# Fitting a nanobody to a Pseudomonas antitoxin

How can one binder satisfy both an extended strand, whose backbone needs hydrogen-bond partners, and a helical surface where nonpolar side chains lie among polar ones? This is the problem posed by the target, an antitoxin Xre-like helix-turn-helix domain-containing protein from Pseudomonas.

Target sequence: MATLATVRPARDLSKEQGVTGLRAALNILDKWQASSEQACRILRISRSTYTRARQRDPAWSVGLDTDQLQRISMVLNIHAALRLLFDNPDNVYGFPAMANHNAFFNGRAPLEIMAQGDMISLYETYRRIDALRGAQW

Starting nanobody: EVQLVESGGGLVQPGGSLRLSCTASGMISNAIEWGWYRQAPGNQRELAATIDITGEKDYADSVKGRFTISRDKNTVYLQMNSLKPEDTAVYYCHLFRFLRGGRTADYWGQGTQVTVSS

A model of the two together, with the target as the first chain:
Amino acid sequence: MATLATVRPARDLSKEQGVTGLRAALNILDKWQASSEQACRILRISRSTYTRARQRDPAWSVGLDTDQLQRISMVLNIHAALRLLFDNPDNVYGFPAMANHNAFFNGRAPLEIMAQGDMISLYETYRRIDALRGAQW
Amino acid sequence: EVQLVESGGGLVQPGGSLRLSCTASGMISNAIEWGWYRQAPGNQRELAATIDITGEKDYADSVKGRFTISRDKNTVYLQMNSLKPEDTAVYYCHLFRFLRGGRTADYWGQGTQVTVSS
């Protein structure tokens, strides 16, 4: 039995595939209890794009630039790190919204750090969460 | 490399039920979306149902209320109830992943035939 596979670099991504990634990232952010404002800052998308993506209209598509696609990828990577860290889905989806007293988070929720809107905040949030796998397990 | 193995197709009478399965080999933790697509003879392949990494489901209007997609680890299912002759098609499993560096991958199964006929 042969499985057909196609691997594409980010710059060759179709609008349809970009929207699929966007919708998955928005669903994750929603389960993390991000506000629409926070989600828009994290992904650097407009309110209109947010609303249209959440409506799941199959005829709608949008072009996403490299920065937006990297932000989507980072949300997915944080989600994957949480799934490796926690067996319980309640923790996977609850941890980012809870105040965290680790020095990096300094009493803020990881989601608040992510919502600052810069890529470095997203990346550092990922690194700190991923590091917990080695330190606390 | 991810491989998709489909099963569960067959011949069924109108009003009957079938359950399709698709099992992915390899690491699937980064799967963004699983889907079932179908293609009737002479038609283009069309979406029937999807389930994303968070468990969010979506359905084509033509199957809504009759089909249910679900996922358990590396296997995705399509429960098809109240089947009609117009559901006759080859059903394809689809998997979409984001990879490191913003790359993506699509995977398609070989298809399983579903025939609804009296």
């Amino acid at each position: 039995m042969a499985t057909l596979a196609t691997v594409r670099p980010a710059r060759d991504l179709s609008k349809e595939q970009g929207v699929t990634g966007l919708r998955a990232a928005l669903n994750i952010l929603d389960k993390w209890q991000a506000s629409s404002e926070q989600a828009c800052r994290i992904l650097r998308i407009s309110r209109s794009t947010y609303t249209r993506a959440r409506q799941r209209d199959p005829a709608w598509s949008v072009g996403l630039d490299t920065d937006q696609l990297q932000r989507i990828s980072m949300v997915l990577n944080i989600h994957a790190a949480l799934r490796l860290l926690f067996d319980n889905p309640d923790n996977v989806y609850g941890f980012p919204a809870m105040a965290n007293h680790n020095a990096f988070f300094n009493g803020r929720a990881p989601l608040e750090i992510m919502a600052q809107g810069d890529m470095i905040s997203l990346y550092e949030t990922y690194r700190r969460i991923d590091a917990l796998r080695g330190a606390q397990w | 490399e991810v491989q998709l193995v489909e099963s569960g197709g067959g011949l069924v009478q109108p009003g009957g039920s079938l359950r399709l399965s698709c099992t992915a080999s390899g690491m699937i933790s980064n799967a963004i979306e699983w889907g079932w697509y179908r293609q009737a003879p002479g038609n283009q392949r069309e979406l029937a149902a999807t389930i994303d990494i968070t468990g969010e489901k979506d359905y084509a209007d033509s199957v809504k209320g009759r089909f249910t997609i679900s996922r358990d680890k590396n296997t995705v299912y399509l429960q098809m109830n109240s089947l009609k002759p117009e559901d006759t098609a080859v059903y394809y499993c689809h998997l979409f992943r984001f990879l490191r560096g913003g790359r993506t991958a699509d995977y398609w199964g070989q298809g399983t035939q579903v025939t609804v006929s009296s």

All structures and binding outcomes here are computed, and none is measured. Numbering runs sequentially along each chain, without an antibody numbering scheme.

In the starting model, the binder's CDR3 and adjoining framework pair with the target's N-terminal strand, while side chains from all three CDRs meet its helices. Each mutant carries one replacement in the binder and is compared with the parent, the best design so far.

## 1. F98G

Would F98G help or hurt the interaction with the target?

Prediction: It hurts badly. In the parent, the CDR3 residue Phe98 lies against the target's Gly21, Ile72, Ser73 and Leu76. With glycine, no reliable complex emerges. Removing the ring probably leaves this largely nonpolar patch uncovered, and may also loosen the loop.

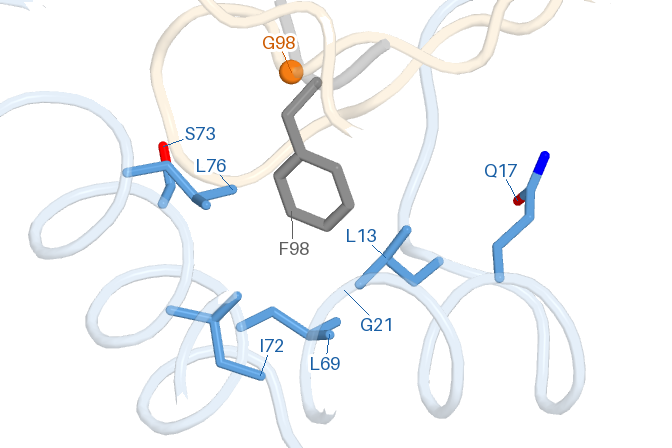
Position 98 in F98G, with the old side chain gray, the new residue orange, and target residues including Gly21, Ile72, Ser73 and Leu76 blue. Each close-up shows one of several predicted models, with close polar atoms joined by dashes; the text counts only contacts that most of the models share.

## 2. I32L

Is I32L a stronger or weaker binder than the parent?

Prediction: Much weaker. Ile32 in CDR1 touches the target's Thr20, Ala24 and Leu76, whereas the mutant cannot be placed with confidence. Leucine is equally large and similarly hydrophobic, but branches one carbon farther from the backbone, so shape is the likely problem.

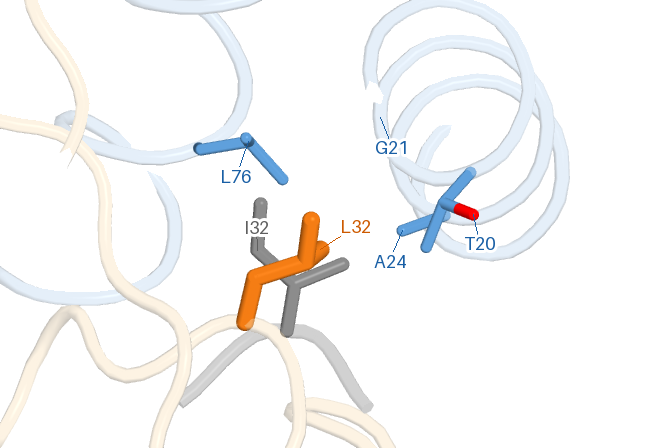
I32L beside target residues Thr20, Gly21, Ala24 and Leu76.

## 3. F98V

Is F98V likely to strengthen binding?

Prediction: No, it probably weakens it. Valine keeps the ring's contacts with target Ser73 and Leu76 but loses Gly21 and Ile72. The binder shifts, its Leu99 backbone gaining a hydrogen bond to Ser73 while its Tyr107 and Gln110 lose contact with target Ala5 and Met1, respectively. Valine seems too short to span the patch.

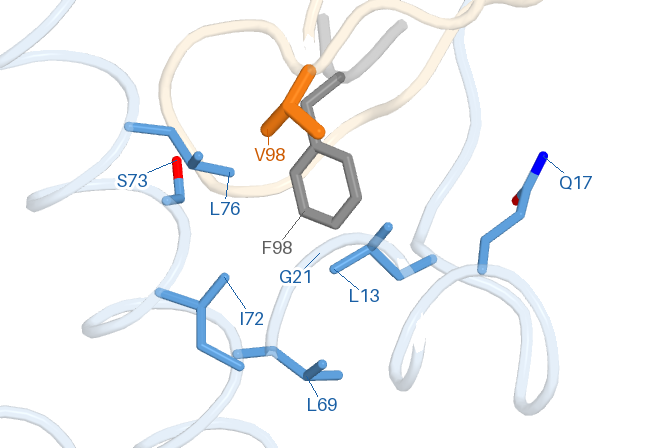
F98V with target residues Gly21, Ile72, Ser73 and Leu76.

## 4. F98Y

Does F98Y make this nanobody a better binder?

Prediction: No, a worse one. Tyrosine touches target Gly21, Ile72, Ser73 and Leu76 just as phenylalanine does, so the contacts do not explain the decline. One possibility is that the added hydroxyl gives up water without finding a hydrogen-bond partner.

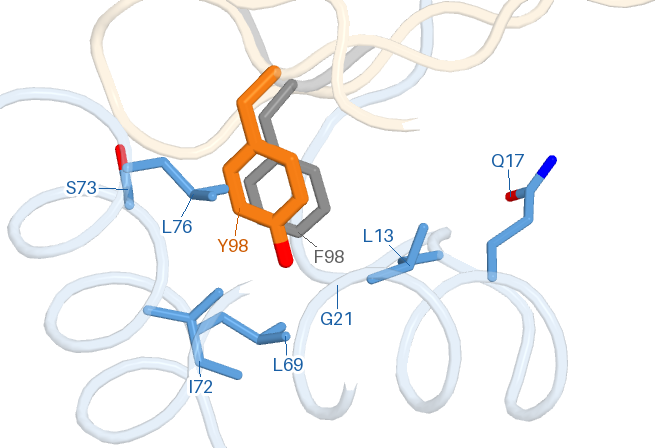
F98Y among target residues Gly21, Ile72, Ser73 and Leu76.

## 5. T104V

Would T104V help or hurt binding?

Prediction: It hurts. Thr104 in CDR3 forms a backbone-to-backbone hydrogen bond with target Arg8 and rests on Leu13. Valine keeps both and adds packing against Arg8 and Ala10. Elsewhere, binder Glu56 and Gly102 gain hydrogen bonds to target Asn27 and Ala10, respectively. These gains leave the result unexplained, though a methyl may suit this polar strand edge less well than threonine's hydroxyl.

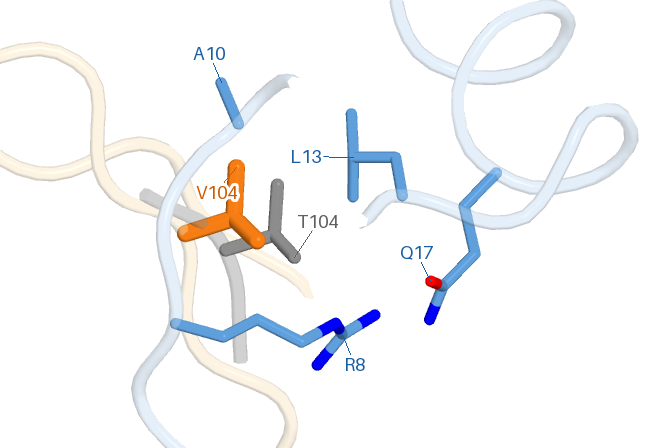
T104V alongside target residues Arg8, Ala10, Leu13 and Gln17.

## 6. T54Q

Does T54Q bind more strongly or more weakly than the parent?

Prediction: Far more weakly. Thr54 in CDR2 nestles against the target's Asn27, Ile28 and Lys31. The glutamine mutant has no dependable binding pose. Both residues are polar, which suggests that glutamine's extra length or lack of branching near the backbone is responsible.

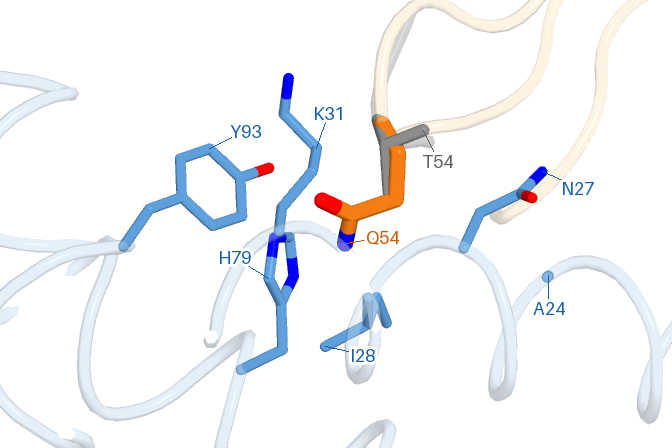
T54Q laid onto the parent's pose, near target Asn27, Ile28 and Lys31.

## 7. I32H

Is I32H likely to tighten the interaction?

Prediction: No, it probably weakens it greatly. Isoleucine's packing against target Thr20, Ala24 and Leu76 gives way to an uncertain complex. A flat, polar imidazole plausibly matches neither the shape nor the mostly nonpolar character of this spot.

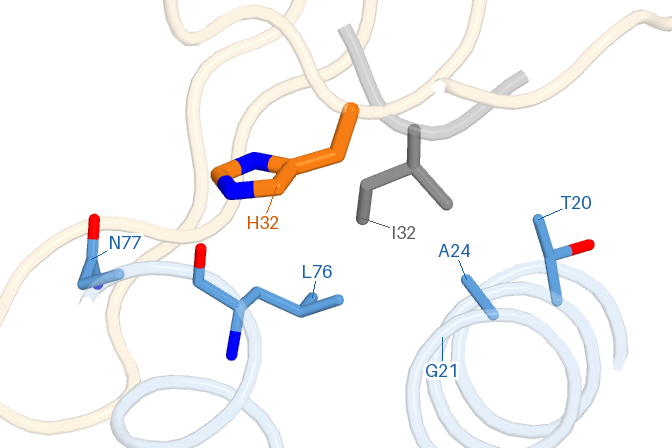
I32H with target residues Thr20, Ala24, Leu76 and Asn77.

## 8. I53M

Does I53M give a better binder?

Prediction: No, a worse one. Ile53 in CDR2 contacts target His79, and methionine reaches Ile28 and Leu76 as well. The wider contact does not account for the outcome. A longer, more flexible chain may cost more to accommodate than its extra packing returns.

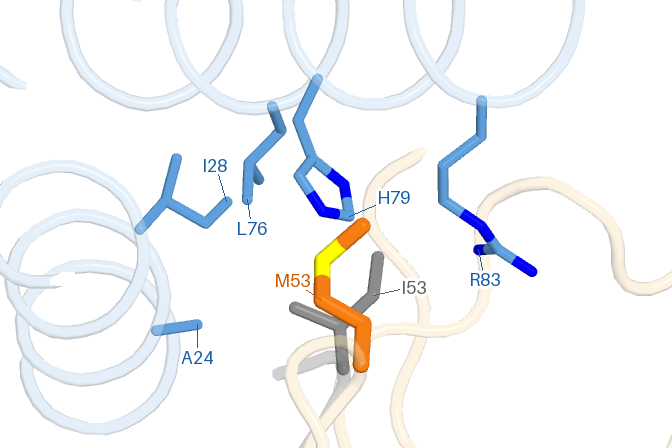
I53M near target residues Ile28, Leu76 and His79.

## 9. D52N

Would D52N help or hurt the interaction?

Prediction: It hurts. Asp52 in CDR2 hydrogen-bonds to target Asn27, which the new asparagine only grazes. Binder Glu56 picks up a bond to Asn27 and the Leu99 backbone one to target Ser73, while Gln110 leaves target Met1. The likely lesson is that a charged carboxylate accepts Asn27's hydrogen bond better than a neutral amide does.

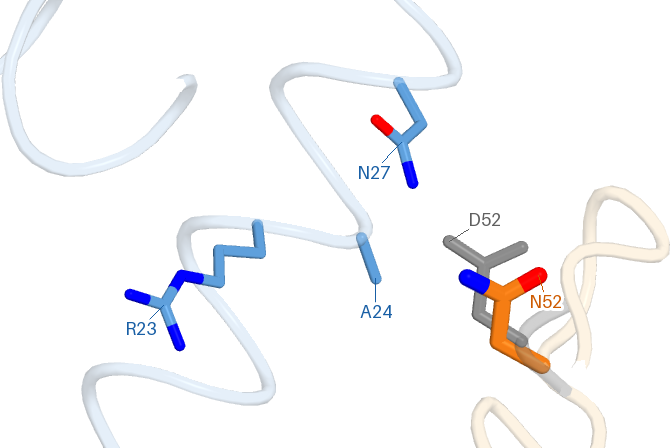
D52N beside target residues Arg23, Ala24 and Asn27.

## 10. T54Y

Is T54Y stronger or weaker than the parent as a binder?

Prediction: Much weaker. Threonine fits against target Asn27, Ile28 and Lys31, but tyrosine yields no trustworthy arrangement of the two proteins. It retains a hydroxyl, though at the far end of a ring that is probably too bulky for this space.

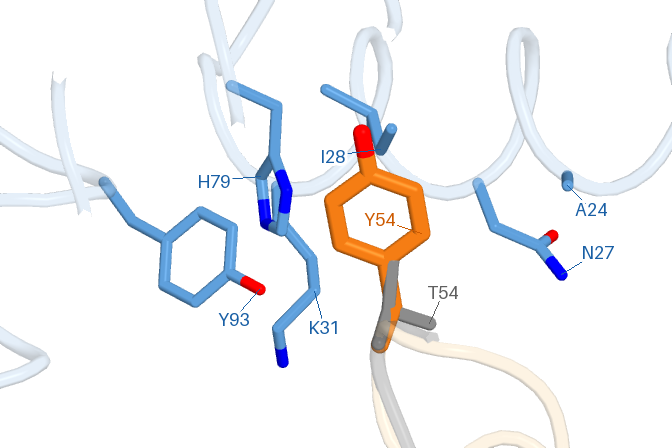
T54Y superimposed on the parent's pose, with target Asn27, Ile28, Lys31 and Tyr93.

## 11. T54L

Is T54L likely to strengthen binding?

Prediction: No, it probably weakens it. Leucine keeps threonine's contact with target Asn27 but loses Ile28 and Lys31. Binder Asp52 also loses its hydrogen bond to Asn27, although the Leu99 backbone gains one to target Ser73. Polar, aromatic and aliphatic replacements all fall short at position 54, pointing to their shared feature, greater size.

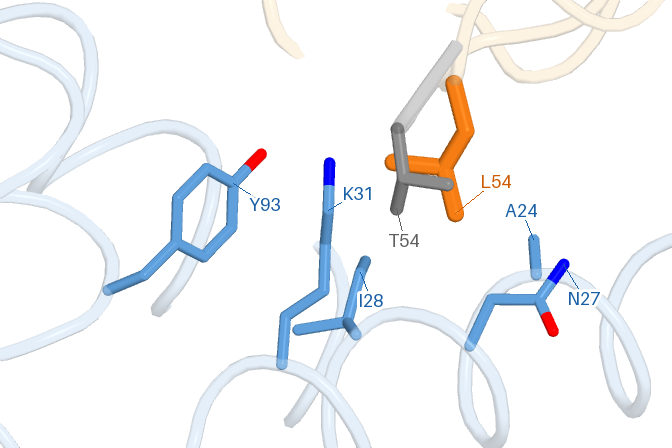
T54L with target residues Asn27, Ile28 and Lys31.

## 12. I53R

Does I53R make the nanobody bind better?

Prediction: No, far worse. Where isoleucine leans on target His79, arginine leaves the binding pose unresolved. Like methionine it is long and flexible, and it also brings a positive charge near the target's nonpolar Ile28 and Leu76 and its Arg83. Crowding and charge may both contribute.

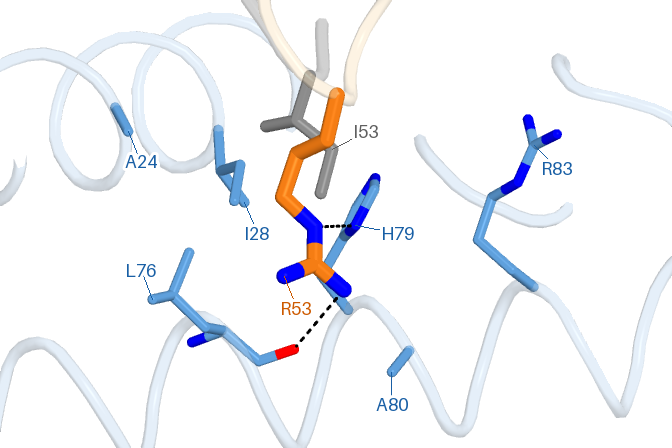
I53R near target residues Ile28, Leu76, His79 and Arg83.

## 13. I32V

Would I32V help or hurt the interaction with the target?

Prediction: It helps. Valine keeps the contacts with target Thr20 and Leu76 and gives up Ala24, while binder Phe96 gains contact with target Leu13. Unlike leucine and histidine, valine preserves isoleucine's branching at the beta carbon, and being smaller may let the surfaces settle together. This mutant becomes the parent.

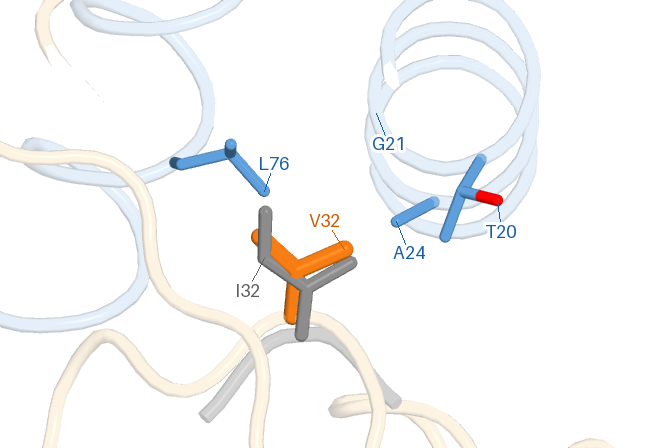
I32V against target residues Thr20, Gly21, Ala24 and Leu76.

## 14. F98A

Is F98A a stronger or weaker binder than this parent?

Prediction: Far weaker. Phe98 now covers target Gly21, Leu69, Ile72, Ser73 and Leu76, of which alanine retains only Leu76. The binder moves: Ile53 meets target Arg83, but Val32 leaves target Thr20, and framework Leu4 loses its packing and backbone hydrogen bond with target Thr3. The ring appears to hold the wider interface in position.

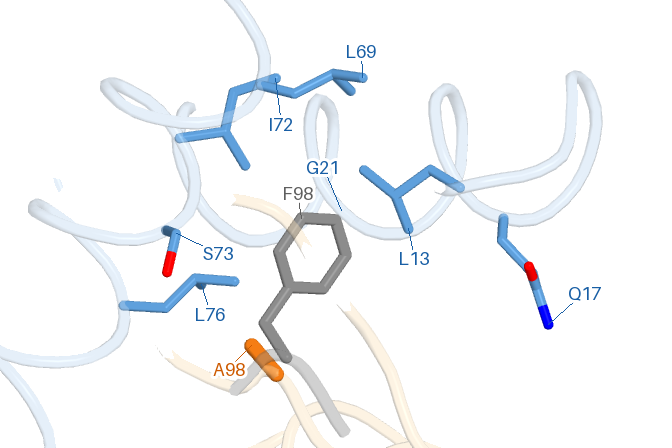
F98A with target residues Gly21, Leu69, Ile72, Ser73 and Leu76.

## 15. I53V

Is I53V likely to strengthen binding?

Prediction: Yes, likely. In the current parent, Ile53 touches target Ile28 and His79, and valine keeps only Ile28. Lost contact alone cannot explain a gain, but the poorer results with methionine and arginine also suggest that a compact side chain seats CDR2 more comfortably. The parent now carries I32V/I53V.

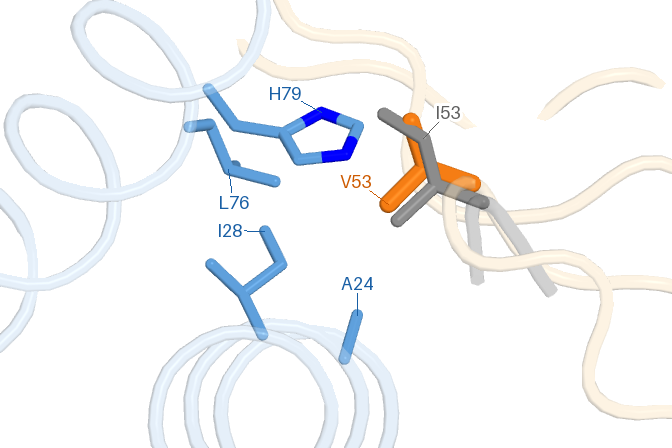
I53V beside target residues Ile28, Leu76 and His79.

## 16. N30G

Does N30G make this nanobody a better binder?

Prediction: Yes, it does. In this parent, Asn30 in CDR1 hydrogen-bonds to target Ser73 and Asn77. Glycine forfeits both bonds and only brushes target Leu76 and Asn77. Meanwhile, binder Val32 gains contact with target Gly21, and Thr104 adds a hydrogen bond to target Arg8. Glycine's small size or backbone freedom may permit a better overall fit. N30G is carried forward.

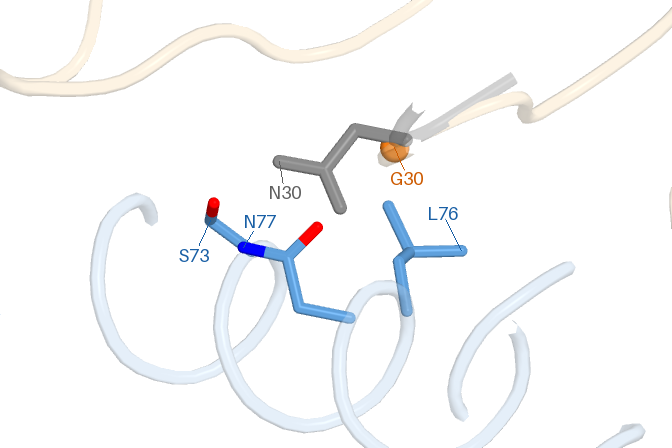
N30G near target residues Ser73, Leu76 and Asn77.

## 17. T104S

Would T104S help or hurt binding?

Prediction: It hurts greatly. Thr104 bonds to target Arg8 through both backbone and side chain, and rests on Leu13. Serine keeps Leu13, but pairs its backbone with target Arg11 instead and hydrogen-bonds to Gln17. The binder shifts, and despite new contacts such as Val53 with target His79, its Leu4 and Leu99 lose target Thr3 and Val7, respectively.

Serine lacks threonine's methyl and valine lacks its hydroxyl, so both groups seem to matter. Threonine's branching, which favors an extended backbone, may keep the strands aligned.

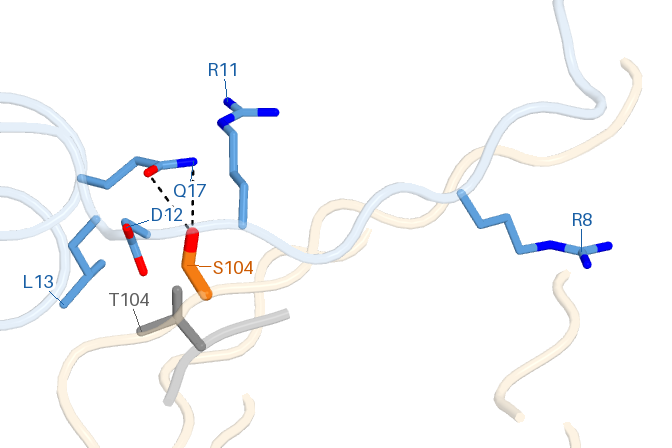
T104S alongside target residues Arg8, Arg11, Leu13 and Gln17.

## The best design

The best design overall is N30G/I32V/I53V. It has a confidently modelled interface and is predicted to bind far better than the starting nanobody.

Final sequence: EVQLVESGGGLVQPGGSLRLSCTASGMISGAVEWGWYRQAPGNQRELAATIDVTGEKDYADSVKGRFTISRDKNTVYLQMNSLKPEDTAVYYCHLFRFLRGGRTADYWGQGTQVTVSS

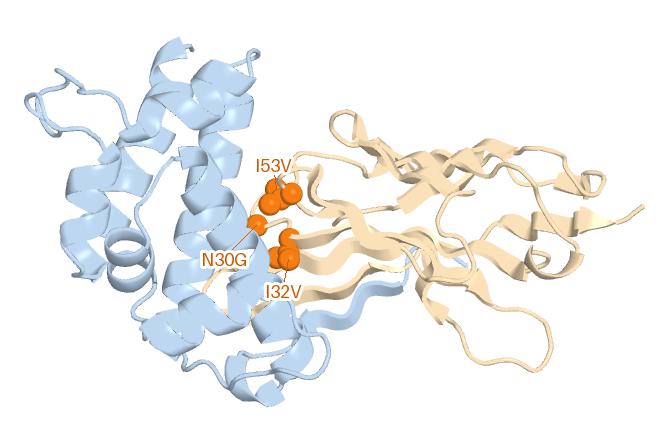
The whole final complex, with the target pale blue, the binder pale orange and the changed side chains as orange spheres.

## What this target wants

The predictions favor phenylalanine at binder position 98, covering target Gly21, Leu69, Ile72, Ser73 and Leu76. Smaller side chains and an added hydroxyl both fare worse.

Along the target's N-terminal strand, they favor threonine at binder position 104, bonded to Arg8. Binder Asp106 and Trp108 continue the backbone pairing with target Thr6 and Leu4, and Asp106 forms a salt bridge with Arg8, though neither of these binder positions is varied here.

Against the helices, they favor compact residues in CDR1 and CDR2: glycine at 30, valine at 32 and 53, and threonine at 54, with aspartate at 52 to hydrogen-bond to target Asn27. They argue against leucine or histidine at 32, long side chains at 53, extra bulk at 54 and a neutral amide at 52. At these positions, a compact fit appears to matter more for predicted binding than reaching additional target residues.